Designing a minibinder against a Fibrobacter DUF6973 domain

The target is a DUF6973 domain-containing protein from an unclassified Fibrobacter, with the sequence: MGKFDSCDAVARIVFSHSYSCTSKAINFAEAIKNESPAQDDRGSWAGALRHVMWQADITSKHSAYIARKIGECHEVNYSPDTSKRFFSNLDDADSTADLLNNEIGRKNGLNRWYLTSKEQMLRALWEARTNGLFKVRQTPWGQYEVFREKMDDNTYRKHFDNVKRKLW

The starting design is a 76-residue minibinder: MKNLERKLPPELFDENSPVGVVLGVALEFVLNQPSEGNARHVIGELEKILENGEVTDPEDIASIERIIRVMREEIA

Backbone model:
Amino acid sequence: MGKFDSCDAVARIVFSHSYSCTSKAINFAEAIKNESPAQDDRGSWAGALRHVMWQADITSKHSAYIARKIGECHEVNYSPDTSKRFFSNLDDADSTADLLNNEIGRKNGLNRWYLTSKEQMLRALWEARTNGLFKVRQTPWGQYEVFREKMDDNTYRKHFDNVKRKLW
Amino acid sequence: MKNLERKLPPELFDENSPVGVVLGVALEFVLNQPSEGNARHVIGELEKILENGEVTDPEDIASIERIIRVMREEIA
């Protein structure tokens, strides 16, 4: 018996579009990391922005349904209840933040068929600036908290300029 | 491709079933970007799934075969 791998099958079906959006999201996140390095990508700005841009790009080019299914496959060890905010380990907190950011990305991508992937990168930064994105921080008592943080204006401008310089 | 959505709406397939998820995505992909090329690509991937023997449940096999048949009829 072969166990059927539905996530592999999904990826092969949407391959050309999924890989292009994913590749561009990875490049976007690398630009963020290089400008503002973090010790861990989990729960960071780079991770949050990657998920928002990635899901927005897939949604605008395909559909929110396809974006959601690909996103669920990416987070295989996650509980479907995204209302929890405090966790005993970083991986569970990060998975929750990722799924919440995926939802933001899908909303940003709706009815945006005309936007390029690069424009979706800038829109993700604007979302971080204006409404904030979900990140993870460690509490004083050793738990991990999923919280929504607005990017300050100086950090936003730095990343905006850096992304345009490196990826335009 | 006009009749595809009526015959096989993506909502027909169980989102809690691994095969159901694949079939729903396959239909959504073709319906959002309809072309003979996309349909043939999906048919090919579904045929690989059957050929590899990874899916053994007879109801799942029948569902995959039905989608392949309906898609071939629509592009014929």

The site on the target is mostly helical. One stretch presents Ala9, Val10, Arg12, Ile13, Val14 and His17, with Phe4 on a loop just before it. Another presents Lys61, His62, Tyr65, Ile66, Arg68 and Lys69, along with the loop residue Ser63. The binder meets this surface with its second and third helices and nearby loops.

All structures and binding effects here are computed estimates, and experiments would be needed to confirm them. Each round mutates the binder and compares the result with the current lead, initially the starting design.

Round 1 tries V22I+E28T. Binder Val22 rests against target Phe4, Ser6 and Ala9, while Glu28 hydrogen-bonds to target Ser63 and lies along Tyr65 and Ile66. Modelled with the target, the variant appears a far weaker binder. It has no reliable placement, so its contacts cannot be read. Isoleucine may crowd a snug spot, or threonine may fall short of Ser63.

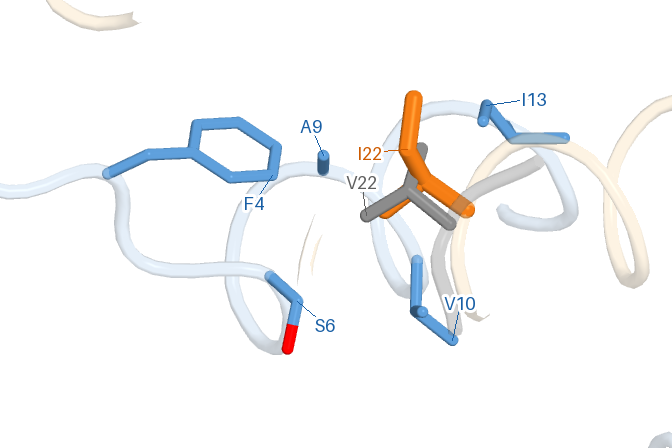
V22I near target Phe4, Ser6 and Ala9, with the old side chain gray, the new one orange and target residues blue. The close-ups each come from a single predicted structure, whose polar contacts are dashed; only those that persist from model to model count as bonds in the text.

Round 2 makes P18V+N32Q. Binder Pro18 contacts target Phe4, and Asn32 only grazes target His62 and Ser63. The predicted effect on binding is strongly negative, and the complex is left uncertain. Proline may help shape the start of the second helix, though either mutation could be responsible.

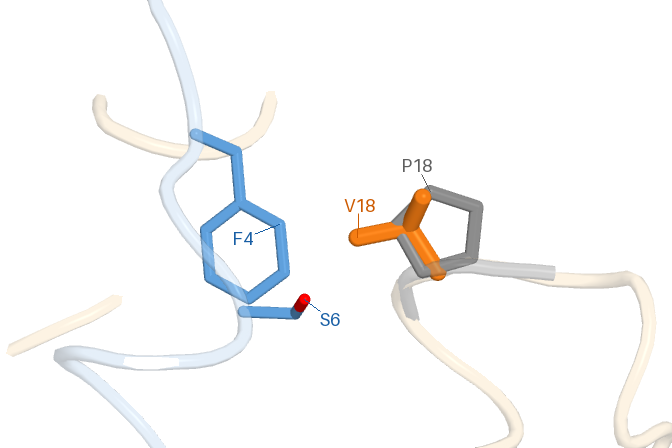
P18V beside target Phe4 and Ser6.

Round 3 brings F29L+I49W. Binder Phe29 sits against target Val14 and His62, and Ile49 against target Phe4. The model reports severely impaired binding, with no dependable arrangement of the chains. Leucine gives up a broad aromatic face and tryptophan demands much more room, so both could upset the fit.

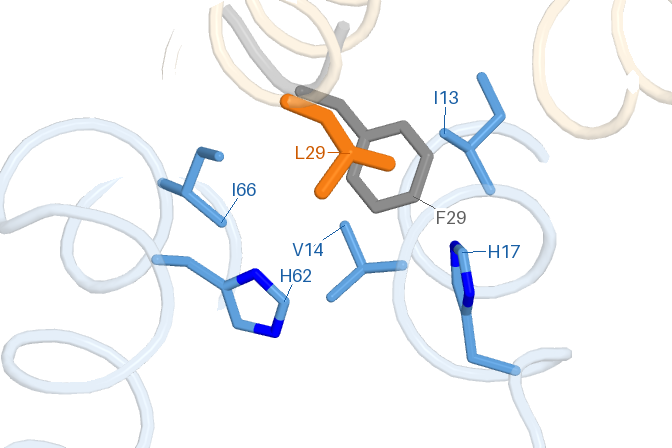
F29L among target Ile13, Val14, His17, His62 and Ile66.

Round 4 tests E15K+E45D. Both binder glutamates form salt bridges, Glu15 with target Arg68 and Lys69, and Glu45 with target Arg12. Computed binding is much weaker, and no convincing complex emerges. Lysine would face charges of its own sign, while aspartate keeps the negative charge but has less reach.

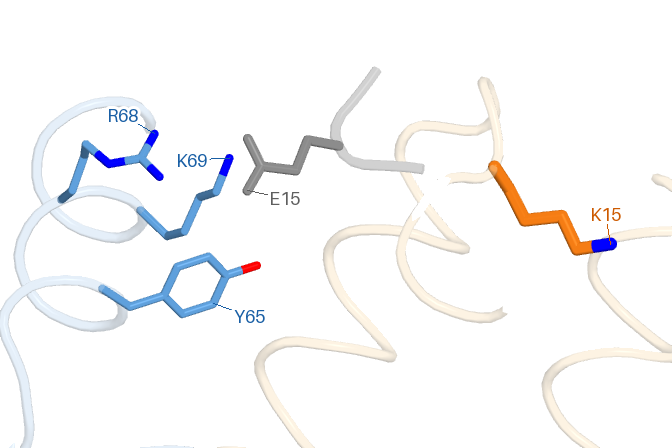
E15K overlaid on the earlier design's pose, with target Tyr65, Arg68 and Lys69.

Round 5 combines G24P+E45R+E54Q. Binder Gly24 brushes target Tyr65, Glu45 lies against target Arg12 and Ile13, and Glu54 skims target Gly2 and Phe4. This binder is predicted to grip far worse, and its position is unresolved. Proline within a helix removes a backbone hydrogen bond, and arginine would be expected to repel target Arg12.

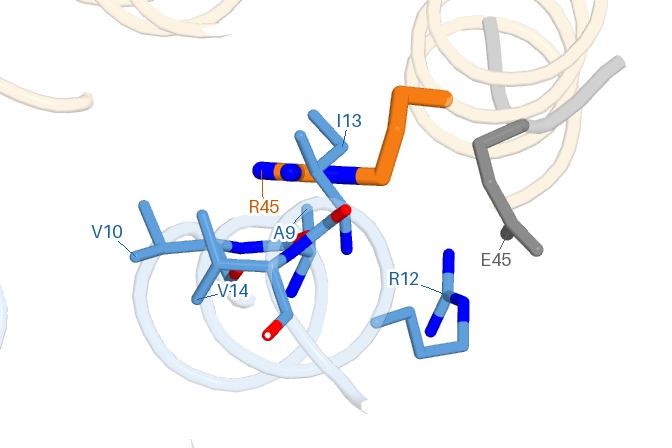
E45R superimposed on the earlier design's pose, near target Ala9, Arg12 and Ile13.

Round 6 tries P18L+V25A+V42N. Binder Pro18 touches target Phe4, Val25 nestles against target Val10 and Lys69, and Val42 just reaches target Ile13. The modelled variant looks a much weaker binder, again without a trustworthy pose. Alanine could leave a gap in the middle of the interface, although the lost proline and the newly polar position 42 are also suspects.

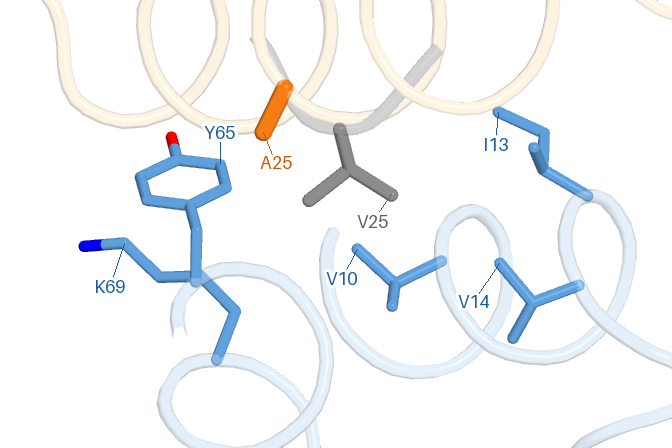
V25A laid onto the earlier design's pose, with target Val10, Ile13 and Lys69.

Round 7 changes a single residue, I49F, where the binder's isoleucine meets target Phe4. The computed effect on binding is negative. Phenylalanine reaches target Ala9 and Arg12 as well as Phe4. Binder Asn32 gains a hydrogen bond to the target His62 backbone and Glu54 a salt bridge to target Arg12, but binder His41 loses its packing on target Ile13. The ring may nudge the third helix out of place, so touching more of the target need not mean fitting it better.

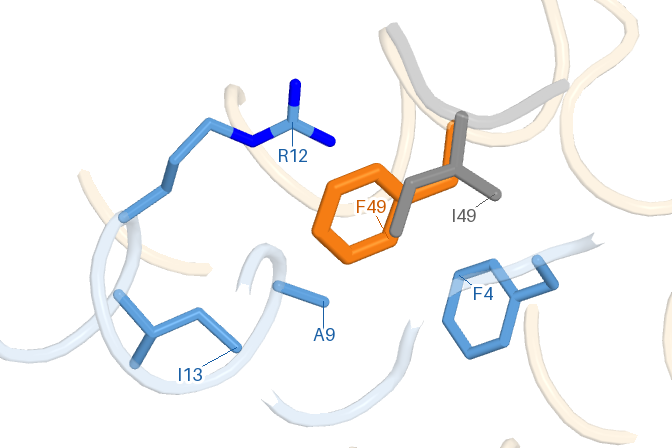
I49F beside target Phe4, Ala9, Arg12 and Ile13.

Round 8 makes F29E+N32D, replacing the binder ring that lies on target Val14 and His62 and the asparagine at the edge of His62 and Ser63. The model predicts greatly impaired binding and cannot settle on a complex. A likely cost is putting a carboxylate, which prefers water, against a largely nonpolar patch.

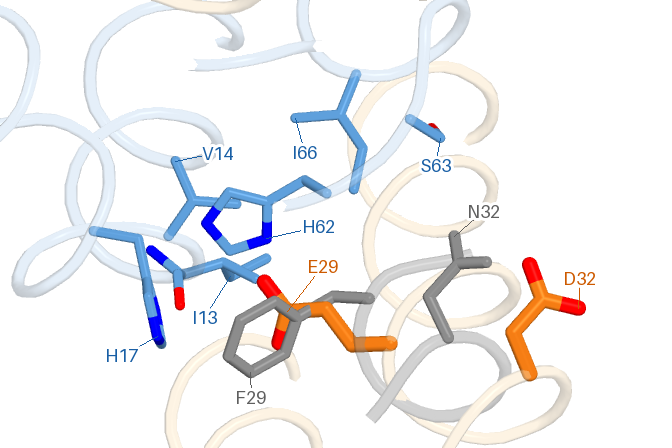
F29E+N32D overlaid on the earlier design's pose, near target Val14, His62 and Ser63.

Round 9 tests E15M+E28D+N32Q. Binder Glu15 pairs with target Arg68 and Lys69, Glu28 bonds to target Ser63, and Asn32 lightly touches target His62 and Ser63. Computed binding is weaker. Asp28 preserves the glutamate's contacts, but neither Met15 nor Gln32 stays on the target. Binder Glu54 picks up target Arg12, while His41 loses its packing on target Ile13. Losing the salt bridges at position 15 is a plausible cause.

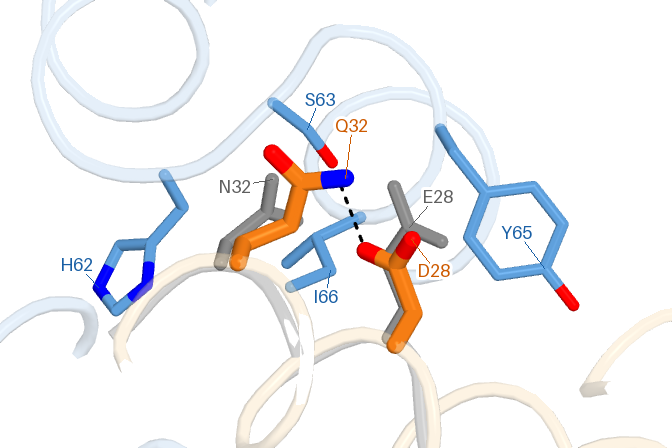
E28D+N32Q with target His62, Ser63, Tyr65 and Ile66.

Round 10 brings G24H+I67V. Binder Gly24 hardly meets target Tyr65, and Ile67, in the fourth helix, has no stable contact with the target. This binder is expected to grip better, and it becomes the current lead, carrying both mutations forward. His24 packs against target Tyr65 and hydrogen-bonds to it. Binder Glu15 also engages that tyrosine, giving up its packing on target Lys69, and Asn32 bonds to the target His62 backbone. Since Val67 stays off the interface, histidine is the likelier contributor, offering a polar ring where glycine had no side chain.

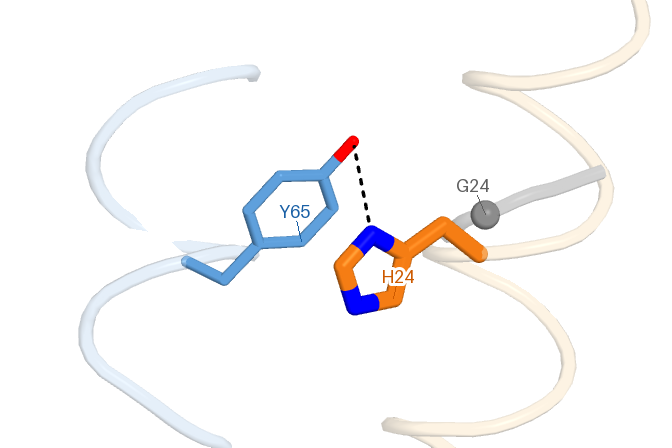
G24H next to target Tyr65.

Round 11 tries E28Q+Q33N+E54D. Binder Glu28 bonds to target Ser63, Gln33 bonds to the target Lys61 backbone, and Glu54 lies loosely near target Phe4 and Arg12. In the modelled complex, the variant seems about as good a binder as the lead, which stays. Both hydrogen bonds go, and Gln28, Asn33 and Asp54 rest on target Ile66, His17 and Phe4 respectively. Binder Phe29 leaves target His62, and Lys48 nears the like-charged target Arg12. The new packing may offset these costs.

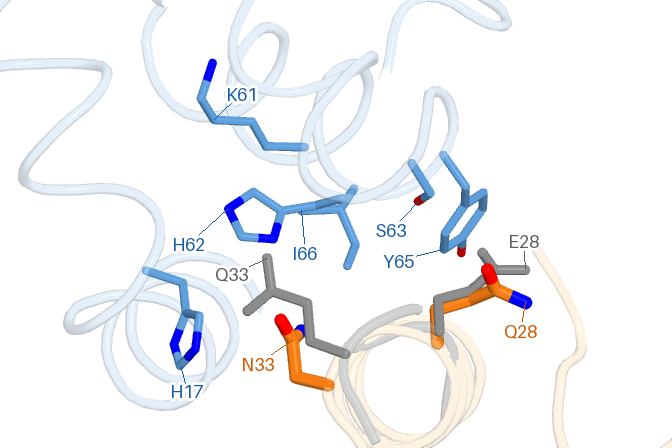
E28Q+Q33N near target His17, Lys61, Ser63 and Ile66.

Round 12 pairs E28Q+V42F. Binder Glu28 engages target Ser63, Tyr65 and Ile66, while Val42 grazes target Ile13. The predicted effect is negative. Gln28 keeps only faint contact, and Phe42 has no steady partner. Binder Phe29 slips off target Ile13, and His41 and Glu45 lose a hydrogen bond and packing, respectively, at target Arg12. Because E28Q was tolerated in other company, the bulky phenylalanine may be disturbing the third helix.

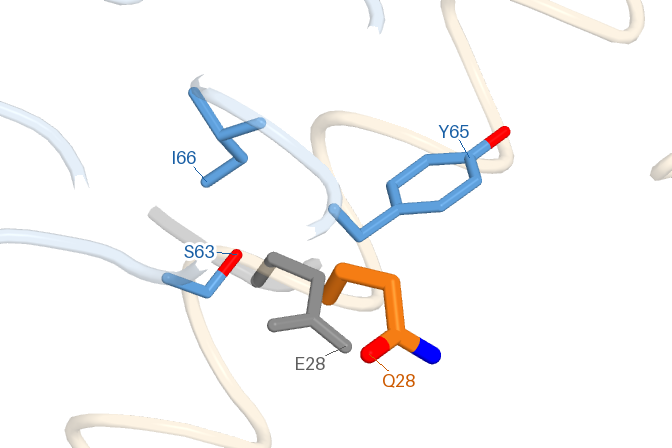
E28Q with target Ser63, Tyr65 and Ile66.

Round 13 tests Q33A alone, removing the binder side chain that bonds to the target Lys61 backbone. The model gives essentially unaltered binding, and the lead stays. Alanine only brushes target His17, and binder Phe29 loses target His62. The hydrogen bond seems dispensable, perhaps because water can replace it at the rim of the interface.

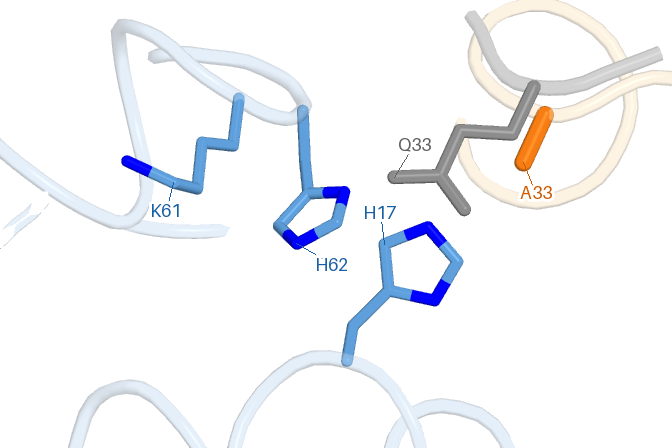
Q33A near target His17, Lys61 and His62.

Round 14 makes V19M+N38P+I49L. Binder Val19 and Ile49 both lean on target Phe4, and Asn38 skims target His17. Computed binding is about the same, so these mutations are set aside. Met19 and Leu49 keep Phe4, the leucine adds target Ala9, and Pro38 has no lasting contact. Binder Pro18 loses target Phe4, and Gln33 its bond to target Lys61. Target Phe4 appears to accept several aliphatic neighbours.

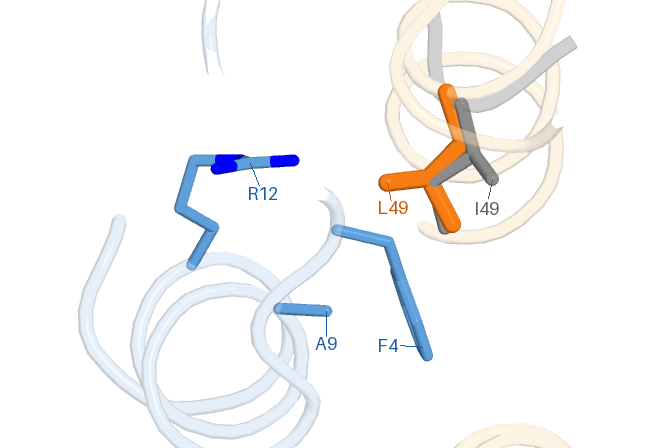
I49L beside target Phe4, Ala9 and Arg12.

Round 15 tries T56D, at a binder loop residue that scarcely reaches target Met1. This binder is predicted to grip better and becomes the current lead. Yet Asp56 makes no persistent target contact, and binder His41 loses its bond to the target Arg12 backbone. The contacts do not explain the gain.

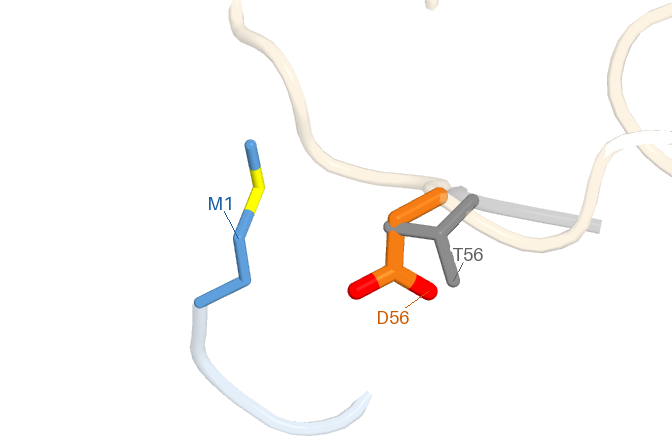
T56D with target Met1.

Round 16 combines H24G+A39V+D56S. Binder His24 packs on and bonds to target Tyr65, while Ala39 and Asp56 lie clear of the target. The modelled variant appears a weaker binder, and the lead stays. Gly24 barely meets Tyr65, Val39 remains apart, and Ser56 grazes target Met1. Binder Glu15 trades its bond to Tyr65 for closer contact with target Arg68 and Lys69, and His41 regains the target Arg12 backbone. The result fits a useful role for His24, but the beneficial Asp56 is removed at the same time.

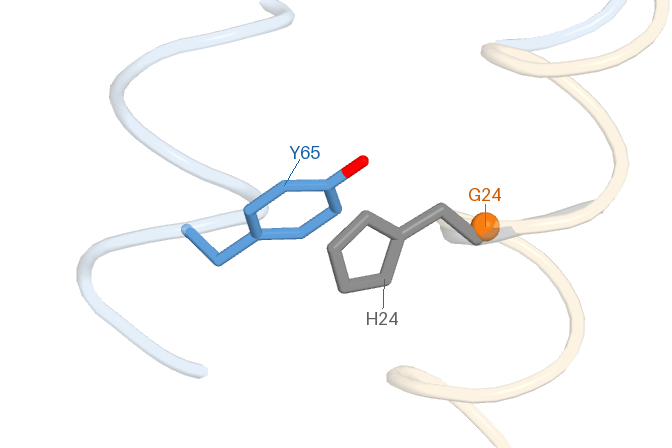
H24G next to target Tyr65.

Round 17 tests E28D+F29Y+N32S. Binder Glu28 bonds to target Ser63, Phe29 covers target Ile13, Val14 and His62, and Asn32 bonds to the His62 backbone. The computed effect on binding is positive, and all three mutations enter the current lead. Asp28 keeps the Ser63 bond and packs on target Ser63 and Ile66, Tyr29 retains the ring's partners, and Ser32 bonds to target His62 itself. Binder Glu15 regains its salt bridge to target Arg68 but no longer packs on Tyr65. Shorter polar side chains around a preserved ring may fit more closely, though no single mutation can be credited.

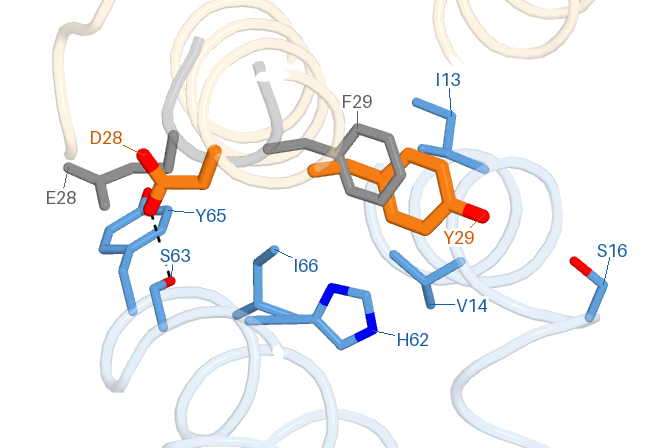
F29Y+E28D among target Ile13, Val14, His62, Ser63 and Ile66.

This last lead is the best design overall, carries G24H+E28D+F29Y+N32S+T56D+I67V, and is predicted to bind far better than the start, with a confidently modelled interface: MKNLERKLPPELFDENSPVGVVLHVALDYVLSQPSEGNARHVIGELEKILENGEVDDPEDIASIERVIRVMREEIA

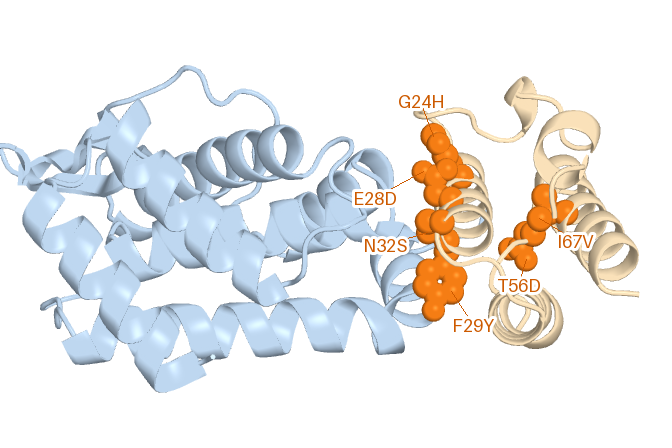
The whole final complex, with the target pale blue, the binder pale orange and side chains that differ from the start as orange spheres.

The predictions favor a binder with a nonpolar centre and well-placed polar groups around it. In that centre, binder Val22 and Val25 cover target Ala9 and Val10, and an aromatic ring at position 29 lies on target Ile13, Val14 and His62. Target Phe4 is cupped by binder Pro18, Val19, Val22, Val55 and a medium aliphatic residue at 49.

Around the centre, the favored design has binder glutamates at 15, facing target Arg68 and Lys69, and at 45, facing target Arg12, whose backbone region is held by binder His41. It places histidine at 24 against target Tyr65, an acid at 28 for target Ser63, and serine at 32 for target His62. Binder Gln33 looks optional, while Asp56 helps for reasons the contacts leave unclear.

The predictions argue against a large ring at binder position 49. More tentatively, since these changes came in combinations, they discourage positive charges at 15 or 45, losing the ring at 29, bulk at 42, proline within the second helix, and replacing Pro18, Val22 or Val25.